The target is a cytidine deaminase from Halorubellus, possibly one domain of the full protein, and the binder is an antibody Fv.

Target sequence: MDDEELIEAARDVQSEAYVPYSEYRVGAALETADGEVYVGCNLENANYSNSLHAEEVAVAEALKDGHREFAVVAVSSGNRDAVTPCGMCRQTLAEFCDEDFRVLCDAGEDGIREHRLGDLLPETIGPETLGK

Starting Fv: VH: EVQLVESGGGLVQPGRSLRLSCAASGFTFSKYNMHWVRQVPGKGLEWVSGITVIENKTGYVKSVKGRFTISRDNAKNSLYLQMNSLRAEDTALYYCVKVNLDPPSPGLFDSWGQGTLVTVSS VL: DIQMTQSPSTLSASVGDRVTITCRASQSISDYLAWYQQKPGKAPKFLIYKARNLDRGTPSRFSGSGDGTEFSLTISSLQPDDFATYYCLEYYDLIRTFGQGTKVEIK

Modelled complex:
Amino acid sequence: MDDEELIEAARDVQSEAYVPYSEYRVGAALETADGEVYVGCNLENANYSNSLHAEEVAVAEALKDGHREFAVVAVSSGNRDAVTPCGMCRQTLAEFCDEDFRVLCDAGEDGIREHRLGDLLPETIGPETLGK
Amino acid sequence: EVQLVESGGGLVQPGRSLRLSCAASGFTFSKYNMHWVRQVPGKGLEWVSGITVIENKTGYVKSVKGRFTISRDNAKNSLYLQMNSLRAEDTALYYCVKVNLDPPSPGLFDSWGQGTLVTVSS
Amino acid sequence: DIQMTQSPSTLSASVGDRVTITCRASQSISDYLAWYQQKPGKAPKFLIYKARNLDRGTPSRFSGSGDGTEFSLTISSLQPDDFATYYCLEYYDLIRTFGQGTKVEIK
Repeated sequence: MDDEELIEAARDVQSEAYVPYSEYRVGAALETADGEVYVGCNLENANYSNSLHAEEVAVAEALKDGHREFAVVAVSSGNRDAVTPCGMCRQTLAEFCDEDFRVLCDAGEDGIREHRLGDLLPETIGPETLGK
Repeated sequence: EVQLVESGGGLVQPGRSLRLSCAASGFTFSKYNMHWVRQVPGKGLEWVSGITVIENKTGYVKSVKGRFTISRDNAKNSLYLQMNSLRAEDTALYYCVKVNLDPPSPGLFDSWGQGTLVTVSS
Repeated sequence: DIQMTQSPSTLSASVGDRVTITCRASQSISDYLAWYQQKPGKAPKFLIYKARNLDRGTPSRFSGSGDGTEFSLTISSLQPDDFATYYCLEYYDLIRTFGQGTKVEIK
């Protein structure tokens, strides 16, 4: 799936988000190393610090099907404001992905803003950091 | 019964400021996102601003961004709109509105105040 | 910000007529579109949520359709109580956008 198609998948799934408190929809599309795509959207509760994030939902869907290697993730908000994964989502991605993992962020008419995971978390706390 | 009562409107000169207030009752104010909507007499509705219950996230229509500030005081069950650098085109009836949380229609404006009139004129 | 284009601006009709009002969004809003009715001197009242679902108390002569970017409100047989101004509202995220409004007038 090309980068624009991944962004569209992230845009499409965000409409299913449950965000009555923040009113800020986020969708994610995660491509596995063998080309499968898994999507997720955010899910809030009244204690928003325990809300589930789109990226982590997408990772969980892929894990459920036995995937452990990922190629790229696309993230889109309803504002198309080039939102990047939050700190918790970056740490979750770092459990499975190396520094060169591609993160695509939807900037709407400004296109796709691409990051390497390593640039988003220069000092990542991961398995090798914790002596695992 | 949900009640929303706006106040603070009036006649002001361009470039001046006004602060609108909305007193809320009949629901747990701190649970609900709140918005301001305005209407020029004889014209259409325009969304102005909203504020969420989470992390004080706010939004503004482009024409007021940087000039207007929405805020809330949950202890006083009150919503506010600080309007600075007022322009003639800000003349309108300003409504305080409550966002529904309950199924099946979360996200809609389910309760409106009577409105408070702001007139910006020389 | 999402732009909403509503048409027509004014619609002259008689009791019993079928009328249709349309709204177009500048980007997909899925089905997060509502229809509001407003009578002179009154606050708006919502009629339809999620593009197609009637609010409790909305007469069955009202119907909504659409998904994505193209939406419509239909009144199958116009009644005297239906002469009012109608607005679409997109409510996808925190920022909201109303359509320009359609005044339905007696012919």

The site comprises a helical stretch from Arg11 to Glu16, the loop from Tyr18 to Arg25, and nearby loop residues including Tyr48 and Gly78. Binder residues carry H: or L: for the heavy or light chain and are numbered sequentially along each, without an antibody numbering scheme. Unprefixed residues belong to the target.

All structures and outcomes here are computed predictions, untested by experiment. Each candidate is compared with the parent sequence, the best design up to that point.

## Candidate 1

H:L101V/L:D93N alters both third CDR loops. H:Leu101 packs against Pro20, while L:Asp93 touches Glu23 and holds Arg25 by a salt bridge and a hydrogen bond to its backbone.

Compared with the parent sequence, this binder shows a predicted gain in affinity, and it becomes the new parent. H:Val101 packs on Tyr21, and L:Asn93 rests on Gly78, hydrogen-bonding to its backbone. Removing a negative charge beside Glu23 may outweigh the lost salt bridge, though either substitution could be responsible.

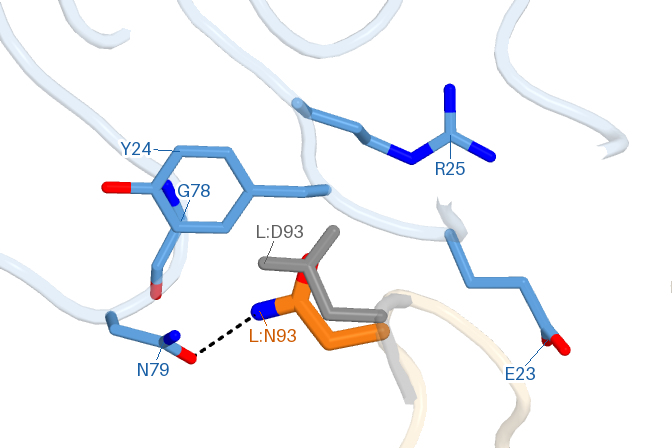
L:D93N near Glu23, Arg25 and Gly78, with the old side chain gray, the new one orange and target residues blue. In every panel, a dashed line is a polar contact in that particular model; some don't hold up in repeat predictions, and the text doesn't count them.

## Candidate 2

In H:G107M/L:Y92V, the CDR-H3 glycine being replaced has no stable contact. L:Tyr92 hydrogen-bonds to Gln14, packs against Gln14, Ser15 and Arg25, and binds Arg25 through its own backbone.

Under these substitutions, the modelled interface becomes weaker. H:Met107 reaches Val19 and Glu23, but L:Val92 offers only the backbone bond and packing on Gly78, and L:Asn93 loses its hydrogen bond. Valine may be too short to stand in for the ring.

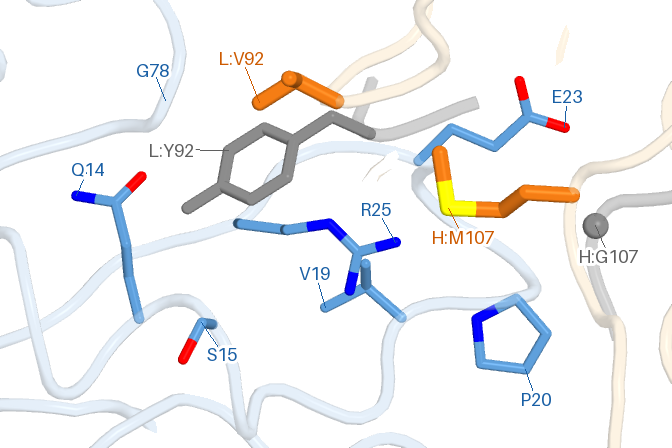
L:Y92V and H:G107M with Gln14, Val19, Glu23 and Arg25.

## Candidate 3

H:N33D/V53L changes H:Asn33 of CDR-H1, which hydrogen-bonds to Glu23 and the backbone of Pro20 and Tyr21, and H:Val53 of CDR-H2, which packs on Tyr21 and Tyr48.

The predicted verdict is greatly reduced binding. No reliable pose emerges, so new contacts cannot be read. Aspartate has asparagine's shape but lacks its hydrogen-bond donor and would face Glu23 with a like charge, making it the likelier cause.

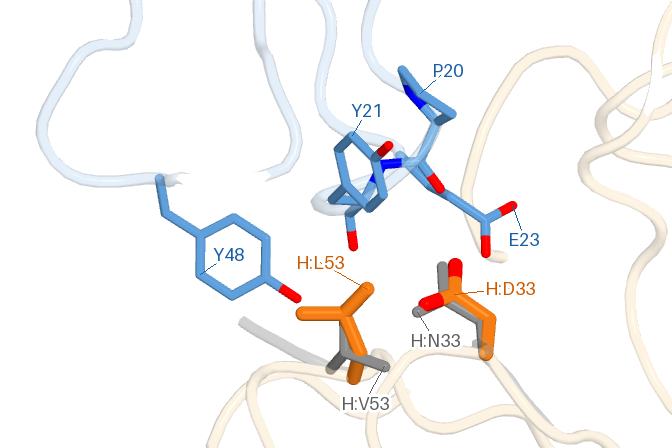
H:N33D/V53L overlaid on the parent's pose, near Pro20, Tyr21, Glu23 and Tyr48.

## Candidate 4

H:T52V/H:G107M/L:Y91N replaces H:Thr52, which packs on Ser22, and two residues without lasting contacts, H:Gly107 and L:Tyr91.

This variant is predicted to gain affinity and becomes the parent sequence. H:Val52, with a methyl in place of the hydroxyl, covers both Ser22 and Glu23. H:Met107 lies against Val19 and Glu23, and L:Asn91 grazes Arg25. Fuller packing around the target loop plausibly helps. Since H:G107M also appears in candidate 2, the loss there more likely comes from L:Y92V.

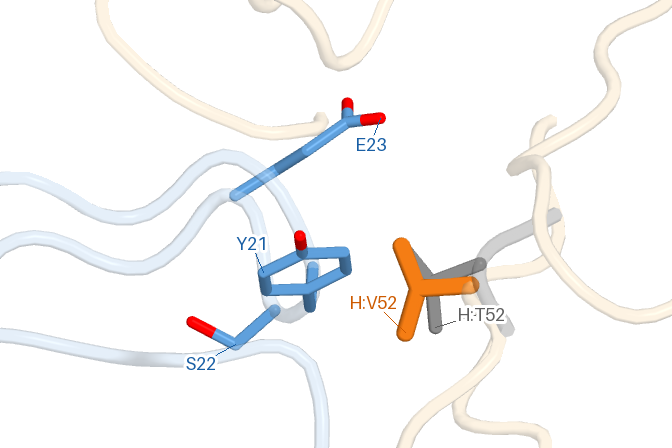
H:T52V beside Tyr21, Ser22 and Glu23.

## Candidate 5

H:V99H/L:Y92D/L:L94R acts on H:Val99, which only brushes Glu23; L:Tyr92, which spans Gln14, Ser15, Arg25 and Gly78; and L:Leu94, which packs on Glu23 and pairs with it backbone to backbone.

Per the model, the combination probably lowers affinity sharply, and the Fv finds no dependable pose. Arginine near Glu23 and aspartate near Arg25 look complementary, but burying charges in place of hydrophobic packing can be costly. The individual effects cannot be separated.

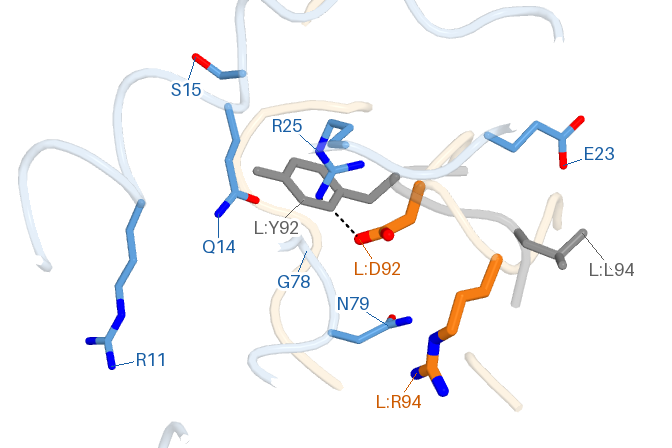
L:Y92D/L94R with Gln14, Glu23, Arg25 and Gly78.

## Candidate 6

H:N33I/V52F/I54F replaces the hydrogen-bonding H:Asn33 and two CDR-H2 residues: H:Val52, on Ser22 and Glu23, and H:Ile54, on Tyr21, Ser22 and Tyr48.

With these in place, the binder is expected to bind far more loosely, and its placement becomes uncertain. Isoleucine cannot reproduce the amide's hydrogen bonds, and two phenyl rings may crowd a loop that smaller side chains already cover.

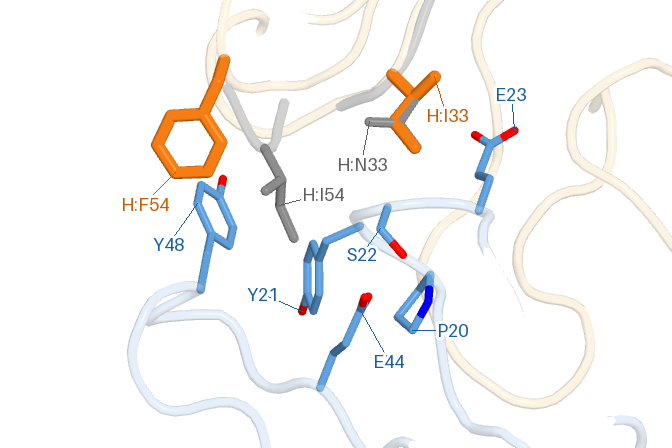
H:I54F and H:N33I superposed on the parent's pose, near Tyr21, Ser22, Glu23 and Tyr48.

## Candidate 7

H:N33K/L:Y92Q changes the asparagine that bonds to Pro20, Tyr21 and Glu23, and the tyrosine that lies between Gln14 and Arg25.

Relative to the parent sequence, the binder shows a large predicted loss of affinity, with no trustworthy pose. Lysine could pair with Glu23 but is probably too long to preserve asparagine's bonds to the target backbone. Glutamine also gives up the ring's packing surface, so both may contribute.

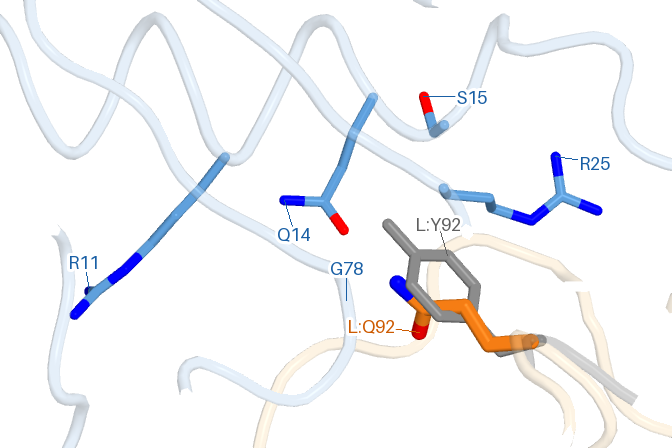
L:Y92Q with Gln14, Ser15, Arg25 and Gly78.

## Candidate 8

L:S30I/Y32L lies in CDR-L1. L:Ser30 scarcely reaches Ser15, whereas L:Tyr32 packs on Ser15 and Arg25 and hydrogen-bonds to both.

Under this pair, the computed interface becomes stronger, and the candidate becomes the parent sequence. L:Ile30 packs on Asp12 and Ser15, and L:Leu32 keeps the tyrosine's packing partners without its hydrogen bonds. Elsewhere, H:Val101 moves from Tyr21 to Pro20 and gains a backbone bond to Tyr18, which H:Pro103 now also touches. Better coverage of the helix and a resettled CDR-H3 seem to repay the lost bonds.

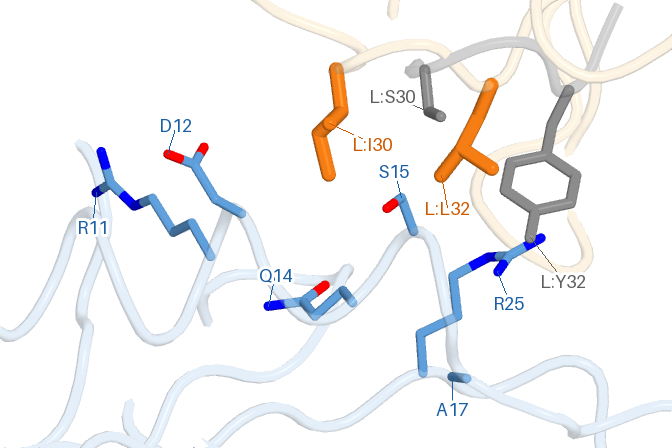
L:Y32L and L:S30I against Asp12, Ser15 and Arg25.

## Candidate 9

H:V101L/H:M107G/L:N93D restores three starting residues. In the parent, H:Val101 engages Tyr18 and Pro20, H:Met107 packs on Val19, Glu23 and Arg25, and L:Asn93 bonds to Gly78.

The computed verdict is much reduced binding. H:Leu101 touches Pro20 and Tyr21 but lacks the Tyr18 bond, H:Gly107 makes no lasting contact, and L:Asp93 only skims the target, without regaining its salt bridge. H:Pro103 leaves Tyr18, and L:Asn91 loses a backbone bond to Arg25. This supports the earlier substitutions as a group.

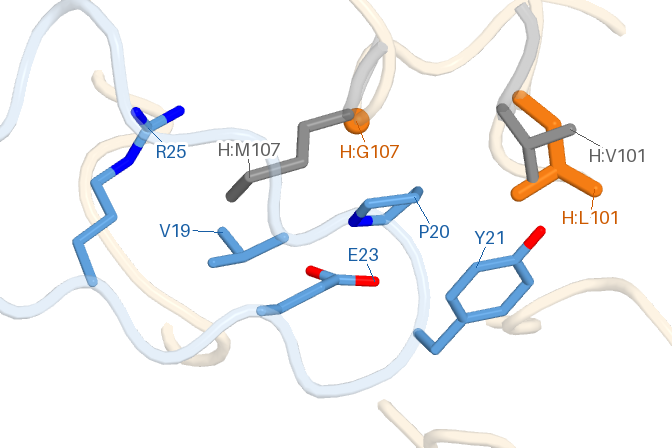
H:V101L/M107G along the target loop from Val19 to Arg25.

## Candidate 10

L:Q27R/L32W/Y92R replaces L:Gln27, at the fringe of Arg80; L:Leu32, on Ser15 and Arg25; and L:Tyr92, which bonds to Gln14 and packs on Arg25 and Gly78.

The variant is predicted to lose much of its affinity. L:Trp32 spreads over a wider patch and L:Arg92 bonds to the Gly78 backbone, but L:Arg27 sits near Arg80, and H:Met107 loses Val19 and Arg25. Added positive charge on this arginine-rich surface, together with extra bulk, probably unsettles the fit.

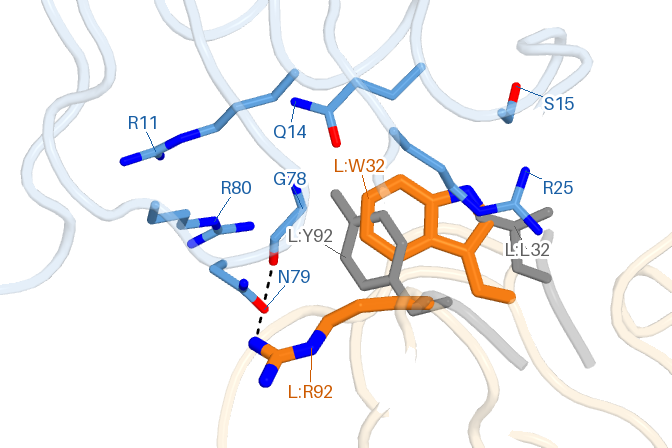
L:Y92R and L:L32W among Gln14, Ser15, Arg25, Gly78 and Arg80.

## Candidate 11

H:P106L/L:I30E changes a CDR-H3 proline that rests on Tyr18 and the isoleucine that covers Asp12 and Ser15.

According to the model, affinity probably falls steeply. H:Leu106 still packs on Tyr18, but L:Glu30 brings a negative charge close to Asp12. H:Val101 and H:Pro103 lose Tyr18, and L:Lys50 loses a hydrogen bond to the Ser15 backbone. Both repulsion and a loop no longer stiffened by proline could explain this.

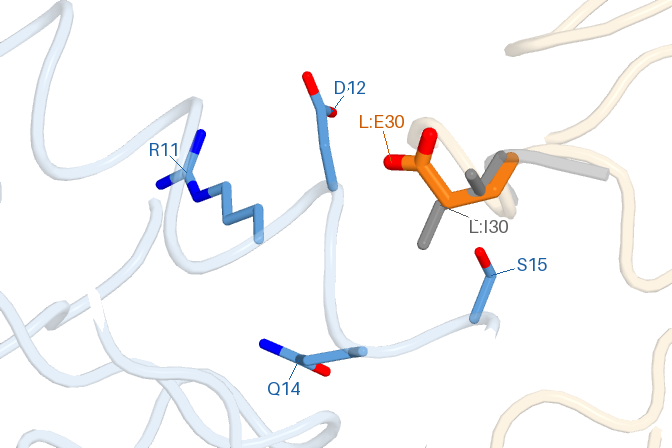
L:I30E beside Asp12 and Ser15.

## Candidate 12

H:V52P/L:I30G/L:Y92G replaces three packing residues: H:Val52 on Ser22 and Glu23, L:Ile30 on Asp12 and Ser15, and L:Tyr92 on Arg25 and Gly78.

Once these are introduced, the binder is predicted to hold the target far more loosely. H:Pro52 touches only Ser22, L:Gly30 has no persistent contact, and L:Gly92 keeps just its backbone bond to Arg25. H:Met107 also slips from Val19 and Arg25. Lost side-chain surface is the simplest explanation.

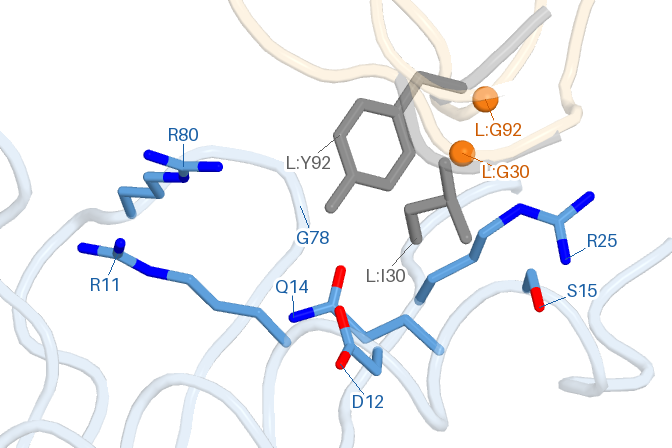
L:Y92G and L:I30G with Asp12, Gln14, Ser15, Arg25 and Gly78.

## Candidate 13

H:S30L/L:Y92L pairs a change at H:Ser30, in marginal contact with Tyr48, with another replacement of the tyrosine that meets Gln14, Arg25 and Gly78.

Against the parent sequence, the binder shows essentially no change in predicted affinity, and the parent is retained. H:Leu30 remains peripheral. L:Leu92 keeps the backbone bond to Arg25 and packs on Gly78, but loses the Gln14 bond and Arg25 packing. Hydrophobic bulk may therefore matter more here than the tyrosine hydroxyl.

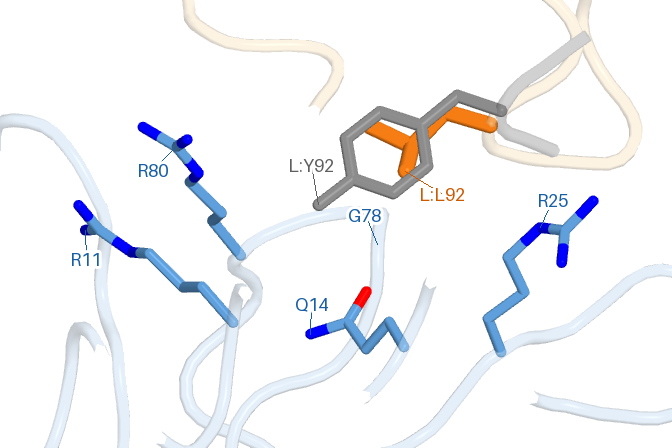
L:Y92L near Gln14, Arg25 and Gly78.

## Candidate 14

L:D31E/Y92T lengthens L:Asp31, which lightly touches Ser15, and shortens L:Tyr92, the partner of Gln14, Arg25 and Gly78.

Under these changes, the predicted interface becomes weaker. L:Glu31 hydrogen-bonds to Ser15 but approaches the like-charged Glu16. L:Thr92 retains only the backbone bond to Arg25. As with valine, a short, branched side chain appears to underfill this position, though repulsion may add to the loss.

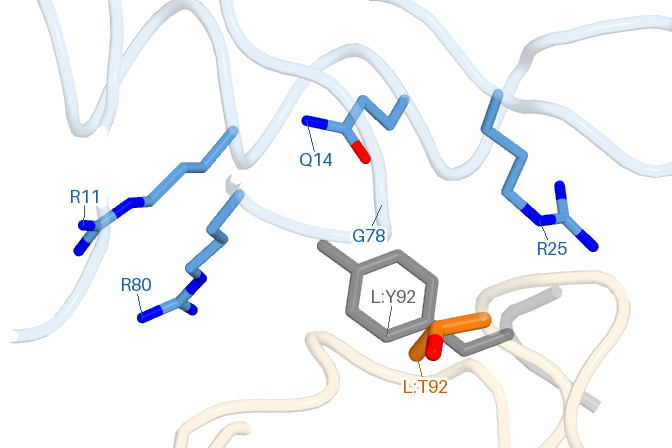
L:Y92T near Gln14, Arg25 and Gly78.

## Candidate 15

H:S30W/P103V/M107Q changes H:Ser30 at the edge of Tyr48, H:Pro103 on Tyr18, and H:Met107 on Val19, Glu23 and Arg25.

The modelled verdict is reduced binding. H:Trp30 finds no stable partner, H:Val103 still touches Tyr18, and H:Gln107 packs on Val19 and Glu23 while hydrogen-bonding to Arg25. However, H:Val101, L:Lys50 and L:Asn91 each lose a hydrogen bond. Removing the proline may alter the shape of CDR-H3, but no substitution is isolated.

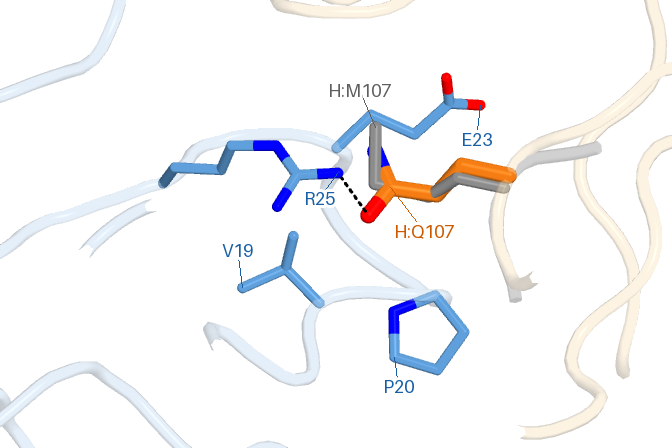
H:M107Q with Val19, Glu23 and Arg25.

## Candidate 16

H:M107N/L:L94H replaces two residues that pack on Glu23. H:Met107 also covers Val19 and Arg25, and L:Leu94 pairs with the Glu23 backbone.

The variant is expected to keep about the same affinity, so the parent sequence stands. H:Asn107 trades packing for a hydrogen bond to the Val19 backbone. L:His94 preserves leucine's contacts and adds a hydrogen bond to Glu23, while L:Asn91 loses its bond to Arg25. The new polar contacts seem to balance the losses.

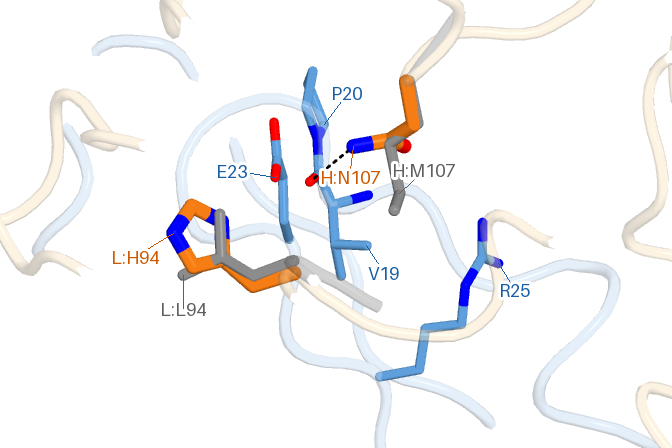
H:M107N and L:L94H around Val19, Glu23 and Arg25.

## Candidate 17

H:V101I/L:D31V/L:R96K changes H:Val101, on Tyr18 and Pro20; L:Asp31, which brushes Ser15; and L:Arg96, which forms a salt bridge with Glu23.

Per the model, these substitutions probably lower affinity, and they are not kept. H:Ile101 retains valine's contacts and adds Tyr21, L:Val31 stays marginal, and L:Lys96 preserves the salt bridge. The contacts do not explain the loss.

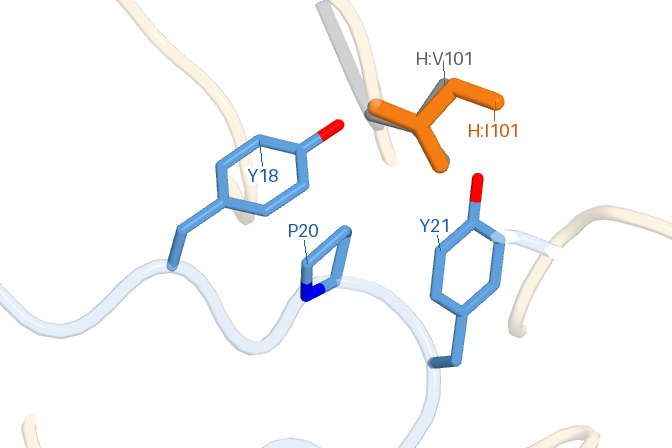
H:V101I with Tyr18, Pro20 and Tyr21.

## The resulting design

The best design is candidate 8, which carries H:T52V/L101V/G107M and L:S30I/Y32L/Y91N/D93N. It is predicted to bind far better than the starting Fv, with moderate confidence in the modelled interface.

Final Fv: VH: EVQLVESGGGLVQPGRSLRLSCAASGFTFSKYNMHWVRQVPGKGLEWVSGIVVIENKTGYVKSVKGRFTISRDNAKNSLYLQMNSLRAEDTALYYCVKVNVDPPSPMLFDSWGQGTLVTVSS VL: DIQMTQSPSTLSASVGDRVTITCRASQSIIDLLAWYQQKPGKAPKFLIYKARNLDRGTPSRFSGSGDGTEFSLTISSLQPDDFATYYCLENYNLIRTFGQGTKVEIK

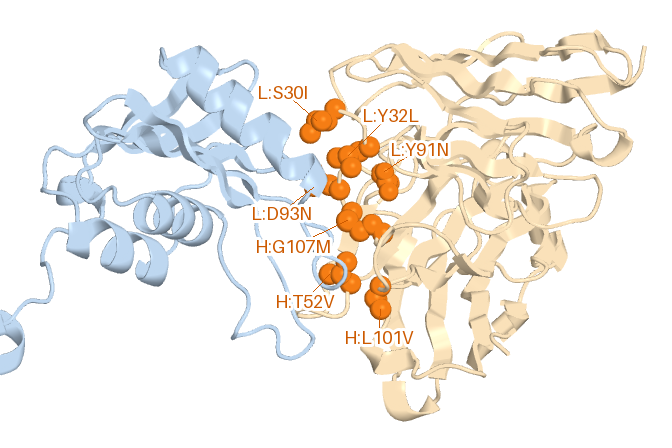
The final complex, with the target pale blue, the binder pale orange and side chains that differ from the start as orange spheres.

The predictions favor a binder that grips the Tyr18 to Arg25 loop with both chains. Glu23 is central, taking hydrogen bonds from H:Asn33 and H:His35, a salt bridge from L:Arg96 and a backbone bond from L:Leu94. Asparagine is best kept at H:33, since every candidate replacing it loses a reliable pose, though always alongside other changes.

Around these polar contacts, the predictions favor moderately sized aliphatic side chains: H:Val52, H:Val53 and H:Ile54 over Tyr21 to Glu23, H:Val101 on Pro20, and L:Ile30 and L:Leu32 against the helix. H:Pro103 and H:Pro106 suit Tyr18. Position L:92 prefers tyrosine or leucine, and L:93 appears to prefer a neutral amide facing Gly78. Methionine fills H:107, with asparagine tolerated in the company of L:His94.

The changes to avoid, as inferred from combined substitutions, are new acids near Asp12, Glu16 or Glu23, added positive charge near Arg25 or Arg80, large rings at H:52, H:54 or L:32, and glycine wherever a side chain now packs on the target.